# Designing a minibinder for a threonyl-tRNA synthetase editing domain

How does a small protein grip a surface crowded with lysine and arginine? Their charged tips invite acidic partners, while their long hydrocarbon stems offer something to pack against. The site in question, largely helical, belongs to a threonyl-tRNA synthetase editing domain-containing protein from Ectothiorhodospiraceae. Every structure here, and every gain, loss or tie, is a computed estimate rather than a measurement.

Target sequence: MKLLMLHAERFGYRAQCAGDSGIAHPAHPPESSAAEAYPPALERSPSAGRVEAAVVVFVQVEGGDIERKARLVAKAARNIKWFAGKRSPSHIVLHSFAHLGGDSASPEAAEDILGHLARKIESKGCSVIQTPFGLSFALDIAIHEDPGAKVFKSI

Starting binder, 85 residues: MKYKLKKMTIEELLALAEKYGAKVVEEDSEGIFFSLKGKLLDVPYPEPVSDRIFKFEVEVIDENLNTSDEDADEDYELANKFLNQ

Modelled complex:
């Protein structure tokens, strides 16, 4: 499992359509504000939203991770709690991301592991957002300038 | 379901695990996982309370990440073997 942990001033996510008829989401937002492209907390949906003062975790679940699921969930939750504990974020965002350099697991294994990870983090009193699995996203990320705002872990 | 152990060294933790038949599944710089009677024991390395002396905490984890009330009672009994030395 690979983790890219980010301390973000803001994180915007918006699902992109595969080019089917009736697609309402352009490849890039209109020249309007980020709030129209990435709706704030009260207007946030599974497919589009914005989070302020977040810890954002890009997670690649790798082939073979399912064989050690319980250990990985424990280790990942511990690393994320360590990263978040210095920052007091409003939310922890879990974003499935298959491009951190490893061999990706099946979608089913990744969804299972990320679901258990989210529940483990929530059990520690953190607010967790999982972006929808199996979608392509347009992302808007403002990373804090502080030292250690970006941490990579291979576990 | 975290259980606190008496203060001990890592060597004493490993001796306790051997006494109760807990097997090392994984060890790194951050801690040890043991397997005991089909349960996973998560034992992270805390900050030492004195020179090489630790107050370890053990979390009992179901291998399938299940948390039924009956499993919780069994998890507590397994952890108690470590707690009672």
């Amino acid at each position: 499992m690979k983790l890219l942990m980010l301390h973000a001033e803001r994180f915007g996510y918006r699902a992109q359509c595969a080019g089917d008829s009736g697609i309402a989401h352009p490849a890039h937002p209109p020249e309007s504000s980020a709030a129209e492209a990435y709706p704030p907390a009260l207007e946030r949906s599974p497919s589009a939203g914005r989070v302020e003062a977040a810890v954002v975790v890009f997670v690649q679940v790798e082939g073979g991770d399912i064989e050690r699921k319980a250990r990985l969930v424990a280790k990942a939750a511990r690393n994320i709690k360590w990263f978040a504990g210095k920052r007091s974020p409003s939310h922890i965002v879990l974003h499935s991301f298959a491009h951190l350099g490893g061999d990706s697991a099946s979608p089913e294994a990744a969804e299972d592991i990320l679901g258990h990870l989210a529940r483990k983090i929530e059990s520690k009193g953190c607010s967790v957002i999982q972006t929808p699995f199996g979608l392509s996203f347009a992302l808007d990320i403002a990373i804090h300038e502080d030292p250690g705002a970006k941490v990579f872990k291979s576990i | 379901m975290k259980y606190k152990l008496k203060k001990m060294t890592i060597e004493e933790l490993l001796a306790l695990a051997e006494k109760y038949g807990a097997k090392v599944v994984e060890e790194d710089s951050e801690g040890i996982f043991f397997s005991l009677k089909g349960k996973l024991l998560d034992v992270p390395y805390p900050e030492p309370v004195s020179d090489r002396i630790f107050k370890f905490e053990v979390e009992v984890i179901d291998e399938n990440l299940n948390t039924s009330d009956e499993d919780a009672d069994e998890d507590y009994e397994l952890a108690n073997k470590f707690l009672n030395q």

At the outset, the binder's Glu26 forms salt bridges with the target's Arg71 and Lys75. Binder residues Asp28, Glu30, Asp42 and Glu59 pair with target residues Lys75, Lys153, Arg78 and Lys120, respectively. The binder's Val25, Phe33, Leu40, Pro44 and Leu65 supply nonpolar packing. All changes are to the binder, and each round is compared with the parent sequence, meaning the best design so far.

1. Do D28L and L65F together hurt the binder's binding? Yes, they are predicted to hurt it badly. In the parent sequence, Asp28 on the second strand pairs with the target's Lys75, and the loop residue Leu65 rests against the target's Lys69, Ala70, Val73 and His116. The variant has no reliable bound structure. Leucine cannot form the salt bridge and phenylalanine may be too bulky, but this round cannot separate the two effects.

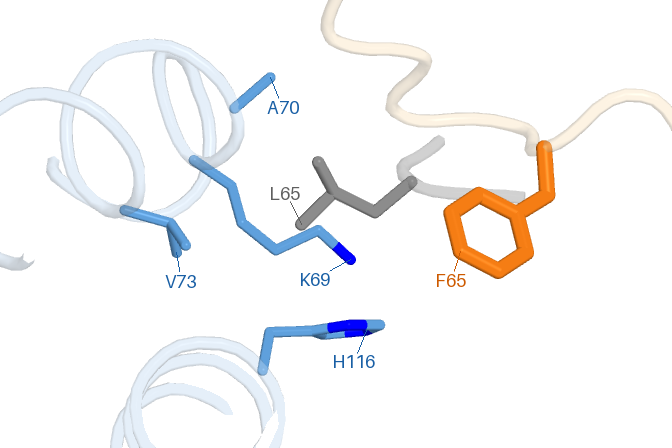
L65F overlaid on the earlier pose near Lys69, Ala70, Val73 and His116, with the old side chain gray, the new one orange and target residues blue. Only one of the repeated predictions is pictured each time, with dashes for its possible hydrogen bonds; only those that persist from model to model count as bonds in the text.

2. If we introduced E63P, should we expect the binder to improve? Yes, an improvement is expected. This loop position only grazes the target's Ala70, whether it holds glutamate or proline. Proline restricts the backbone and may steady the loop that carries Leu65. An unfavorable approach between the binder's Lys2 and the target's Lys81 also disappears. E63P joins the parent sequence.

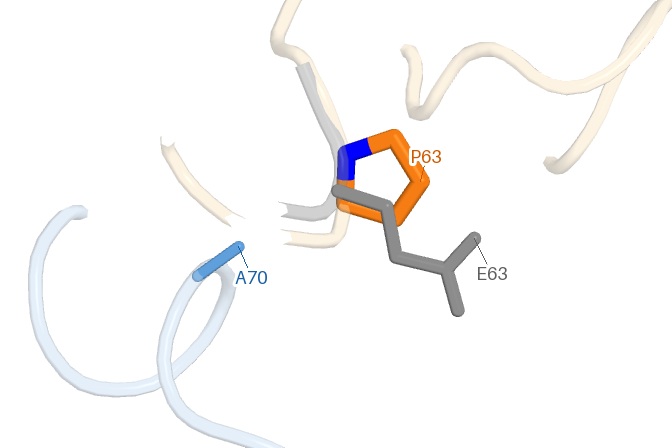
E63P beside the target's Ala70.

3. Would E30A with P44S likely compromise the binder's hold on the target? Yes, the modelled hold weakens greatly. Glu30, in a loop, has a salt bridge to the target's Lys153 and, in the current parent sequence, a hydrogen bond to its Asn79. Alanine makes neither, lying instead against the target's Arg78, Asn79 and Trp82. On the fourth strand, Ser44 scarcely reaches the Arg78 that proline packs against. The binder's Asp28 also switches from Lys75 to Arg78, suggesting a shifted interface to which either change could contribute.

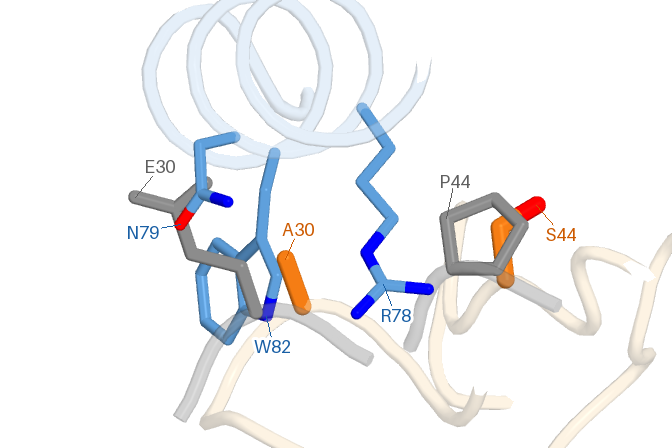
E30A and P44S near the target's Arg78, Asn79 and Trp82, with the old binder overlaid on the new pose.

4. Does combining F33Y and E59Y reduce binding to the target? Yes, predicted binding falls sharply. Phe33, on the third strand, lies against the target's Arg71, Ala74 and Lys75, while Glu59, on the fifth, pairs with its Lys120. No trustworthy complex emerges for the variant. An added hydroxyl at 33 might be hard to accommodate, and tyrosine at 59 removes a complementary charge; either could be responsible.

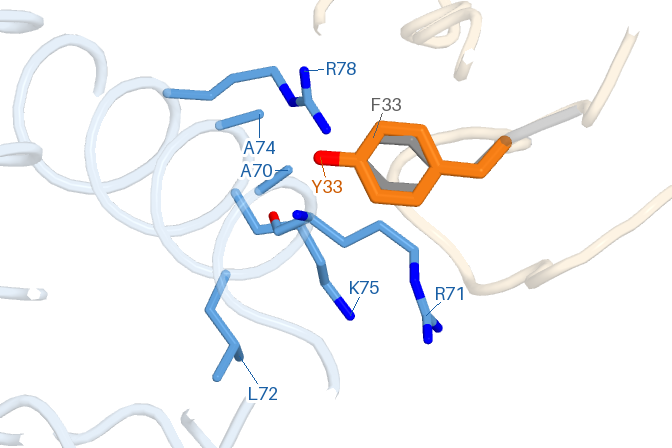
F33Y overlaid on the earlier pose, near target residues including Arg71, Ala74 and Lys75.

5. Does L65I hurt binding? Yes, the predicted damage is severe. Leucine's fit against the target's Lys69, Ala70, Val73 and His116 gives way to a model with no dependable placement of the binder. Isoleucine is the same size and similarly hydrophobic, but it branches closer to the backbone. This position therefore seems to depend on shape as well as on nonpolar character.

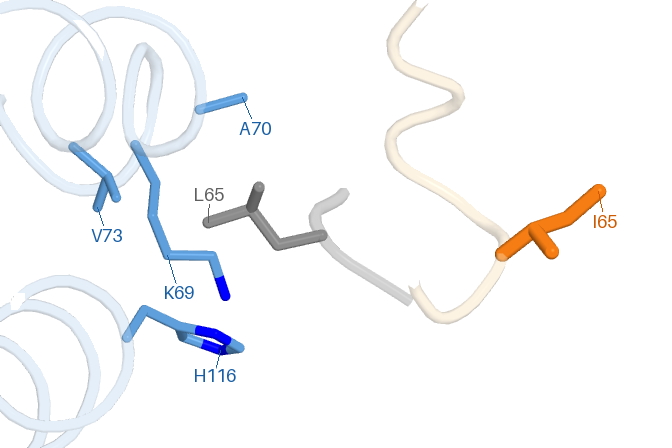
L65I overlaid on the earlier pose beside the target's Lys69, Ala70, Val73 and His116.

6. With P46G, should we expect a better binder? No, expect no meaningful change. Neither proline nor glycine at this loop position keeps contact with the target, and the added flexibility appears tolerated. The hydrogen bond from the binder's Glu30 to the target's Asn79 drops out at no evident cost. The parent sequence keeps Pro46.

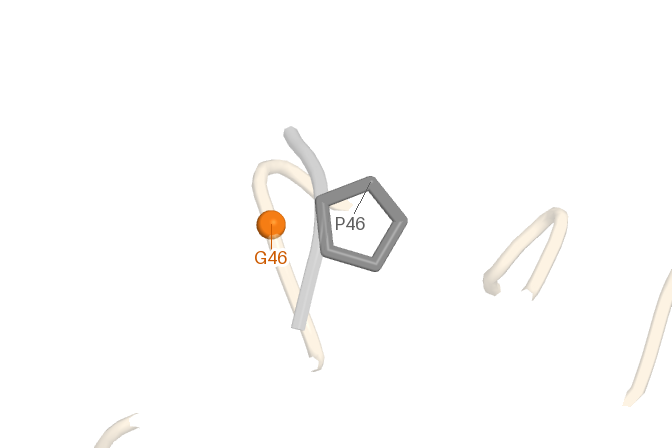
P46G, with no target residue close enough to draw.

7. Would F33E likely loosen the binder's hold? Yes, the computed loss is large. The ring's packing against the target's Arg71, Ala74 and Lys75 is gone, and no convincing bound arrangement replaces it. Glutamate may look like a natural partner for basic residues, but this position probably meets their hydrocarbon stems and the alanine's methyl group, where a carboxylate would be costly to bury.

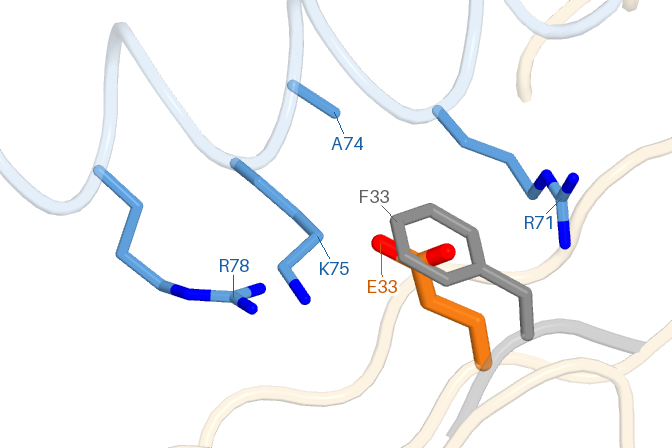
F33E beside the target's Arg71, Ala74, Lys75 and Arg78.

8. Does E30V reduce binding to the target? Yes, it greatly reduces predicted binding. Valine gives up glutamate's links to the target's Lys153 and Asn79 and settles against its Arg78 and Trp82. As in round 3, the binder's Asp28 gains a salt bridge to Arg78, and Leu65 loses touch with the target's Val73. The new nonpolar contacts apparently cannot make up for the lost polar ones and the accompanying shift.

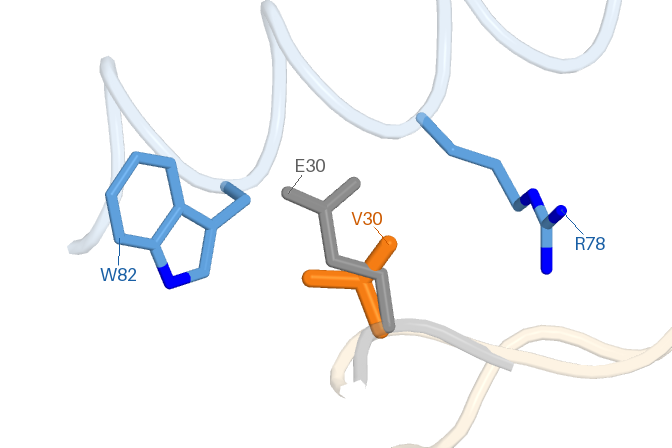
E30V near the target's Arg78 and Trp82, with the old binder overlaid on the new pose.

9. Does E27I hurt the binder's binding? No, predicted binding is essentially unchanged. Glu27 sits between Glu26 and Asp28, both of which form salt bridges, yet neither it nor isoleucine makes lasting contact with the target. Side chains alternate faces along a strand, so this one probably points away. The change is not kept.

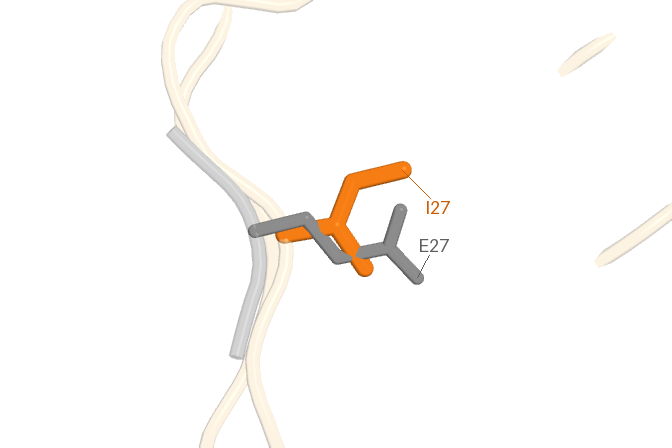
E27I, with no target residue within drawing range.

10. If we introduced P44S alone, should we expect an improvement? No, expect a decline. Proline packs against the target's Arg78, whereas serine only brushes it, presumably because it offers less nonpolar surface to the arginine's stem. The decline is milder than in round 3, which suggests that E30A adds to the damage there.

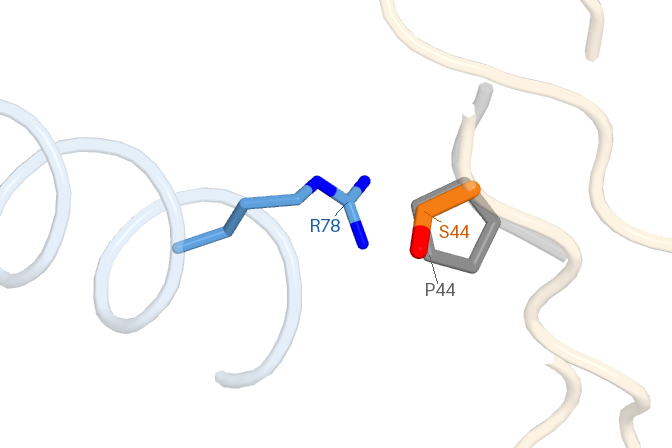
P44S beside the target's Arg78.

11. Would F33I with L83F likely compromise the hold on the target? Yes, the predicted hold is far weaker. Where phenylalanine packs closely, Ile33 merely skims the target's Arg71, Ala74, Lys75 and Arg78. The binder's Glu30 loses both Asn79 and Lys153, and new salt bridges from Glu26 to the target's Arg68 and from Asp28 to Arg78 do not compensate. Position 83, in the second helix, makes no sustained target contact with either side chain, so suspicion falls on position 33.

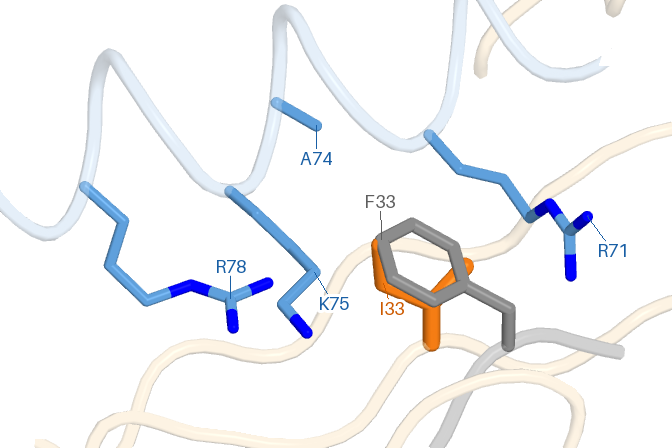
F33I, from the variant that also carries L83F, near the target's Arg71, Ala74, Lys75 and Arg78.

12. Do E30N and F33K together reduce binding? Yes, predicted binding drops steeply. Asparagine removes the charge that pairs with the target's Lys153, and lysine replaces the ring lying on its Arg71, Ala74 and Lys75 with a positive charge among other positive charges. Both are plausible liabilities, but the bound structure is too uncertain to show new contacts, and neither change is tested alone.

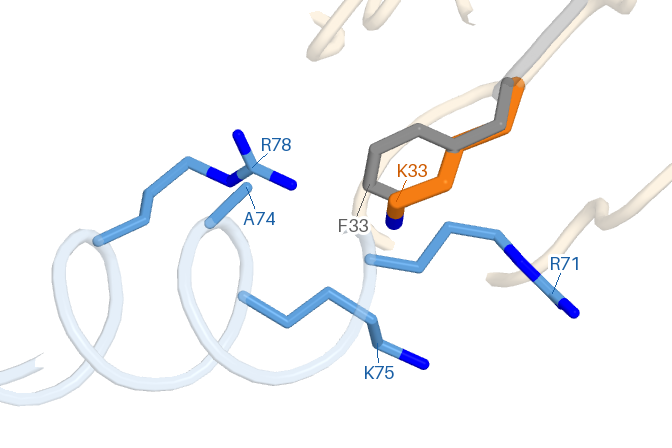
F33K overlaid on the earlier pose near the target's Arg71, Ala74, Lys75 and Arg78.

13. Does F33I by itself hurt binding? Yes, the modelled loss is large. Phenylalanine's close packing is reduced to glancing contacts with the target's Arg71, Ala74 and Arg78, and the binder's Glu30 again loses Asn79 and Lys153. L83F is thus not needed for a decline like that in round 11. A smaller, branched side chain apparently cannot cover the surface that a flat ring does.

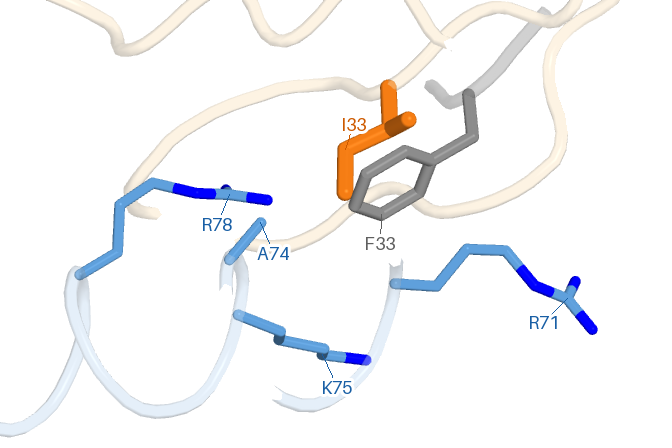
F33I alone, beside the target's Arg71, Ala74, Lys75 and Arg78.

14. If we introduced Y3F and Y20L, should we expect the binder to improve? Yes, an improvement is predicted. Position 3 is on the first strand and position 20 in the first helix, and neither consistently touches the target before or after. The only interface difference is the loss of Glu30's hydrogen bond to the target's Asn79, so contacts do not explain the gain. Better packing within the binder is possible, though neither change can be credited separately. Both enter the parent sequence.

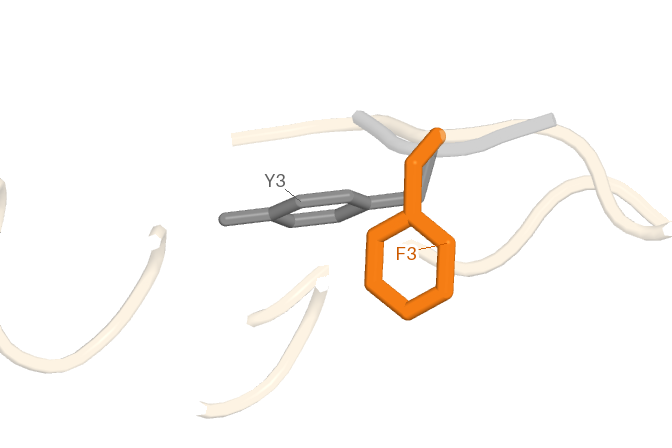
Y3F, with no target residue near enough to show.

15. Would F33I likely compromise the hold of this updated parent sequence? Yes, a large loss is computed here too. Isoleucine packs against the target's Arg71 but not its Ala74 or Lys75, and the binder's Leu40 loses its own contact with Arg71. This time Glu30 keeps its salt bridge, which points to poorer packing as the common cause of the F33I declines.

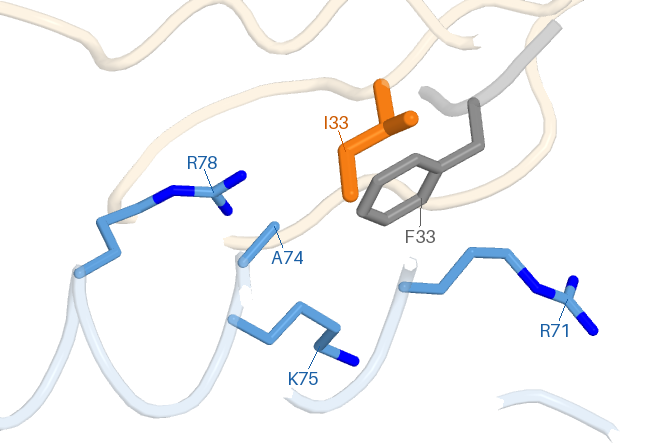
F33I in the updated binder, near the target's Arg71, Ala74, Lys75 and Arg78.

16. Does E30K with I61Q reduce binding to the target? Yes, it reduces predicted binding. Lys30 lies against the target's Arg78 and Asn79 and puts a like charge near Lys153, where glutamate forms a salt bridge. On the fifth strand, Ile61 lightly touches the target's Ala70 and Ala74, while Gln61 lightly touches Ala70 and Lys120. New backbone hydrogen bonds, from the binder's Pro63 and Asn64 to the target's Ala70 and Lys69, may soften the loss. It is smaller than with E30V, so charge at 30 is probably not the whole story.

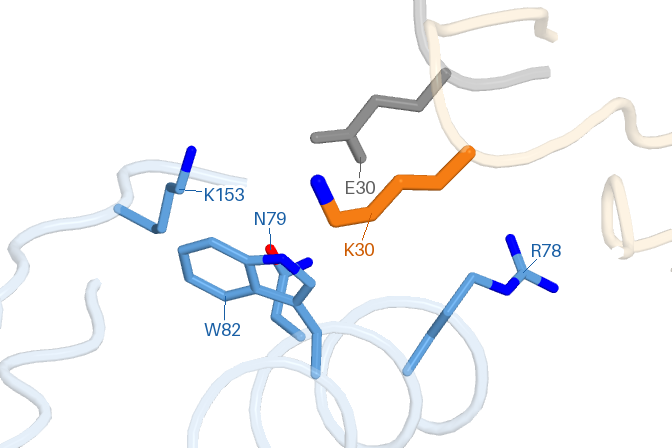
E30K near the target's Arg78, Asn79, Trp82 and Lys153.

17. Does P63R hurt the binder's binding? Yes, binding is predicted to weaken. Arginine, like proline, has only marginal contact with the target's Ala70, so direct contacts reveal little. Since proline outperforms both glutamate and arginine here, its restraint on the loop is a reasonable explanation. An extra positive charge near this basic surface may also be unwelcome.

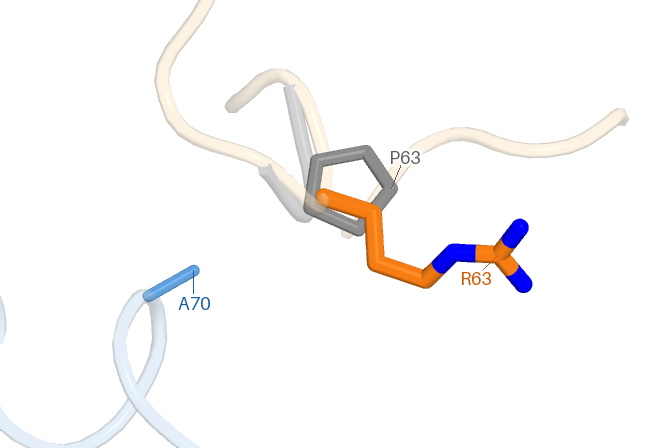
P63R beside the target's Ala70.

18. With P44Y and L65G, should we expect a better binder? No, expect a steep decline. Tyr44 still packs against the target's Arg78, as proline does. Gly65, lacking leucine's side chain, loses the target's Val73 and hardly reaches Lys69, Ala70 and His116. The binder's Leu40 also loses Ala70, although Asn64 gains a backbone hydrogen bond to Lys69. The emptied space at 65 is the likelier cause, but the paired changes leave that unproven.

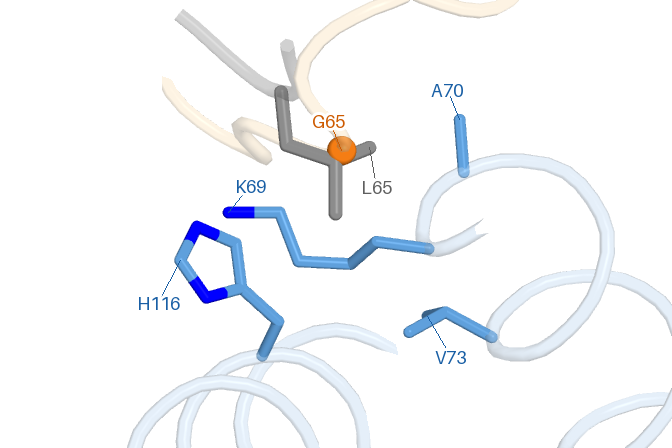
L65G near the target's Lys69, Ala70, Val73 and His116.

The best design overall comes from round 14 and carries Y3F, Y20L and E63P. It is predicted to be a much better binder than the starting design, with a confidently modelled interface that retains the original salt bridges and packing.

Final binder: MKFKLKKMTIEELLALAEKLGAKVVEEDSEGIFFSLKGKLLDVPYPEPVSDRIFKFEVEVIDPNLNTSDEDADEDYELANKFLNQ

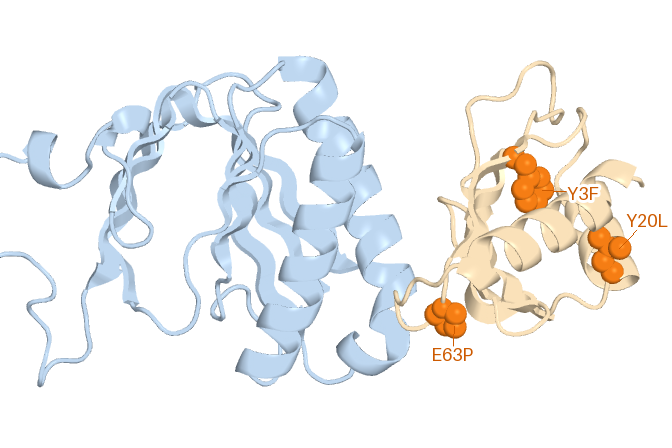
The final complex, with the target pale blue, the binder pale orange and side chains that differ from the start shown as orange spheres.

What, then, does this target want? The predictions favor a nonpolar center with acidic residues around it. Binder position 33 prefers phenylalanine against the target's Arg71, Ala74 and Lys75, and position 65 prefers leucine against Lys69, Ala70, Val73 and His116. Proline suits position 44, beside the target's Arg78, better than serine does. The binder's Val25 and Leu40 add packing on Arg71, though neither is varied here.

Among the acids, Glu30 has the clearest support, pairing with the target's Lys153; its hydrogen bond to Asn79 appears dispensable. The binder's Glu26, Asp28, Asp42 and Glu59 also meet complementary charges, but their individual worth is untested.

The predictions argue against glutamate or isoleucine at 33, isoleucine at 65 and valine at 30, and every paired change involving those positions also fares worse. The gains they favor lie at or beyond the edge of the interface: proline at 63, and Phe3 together with Leu20.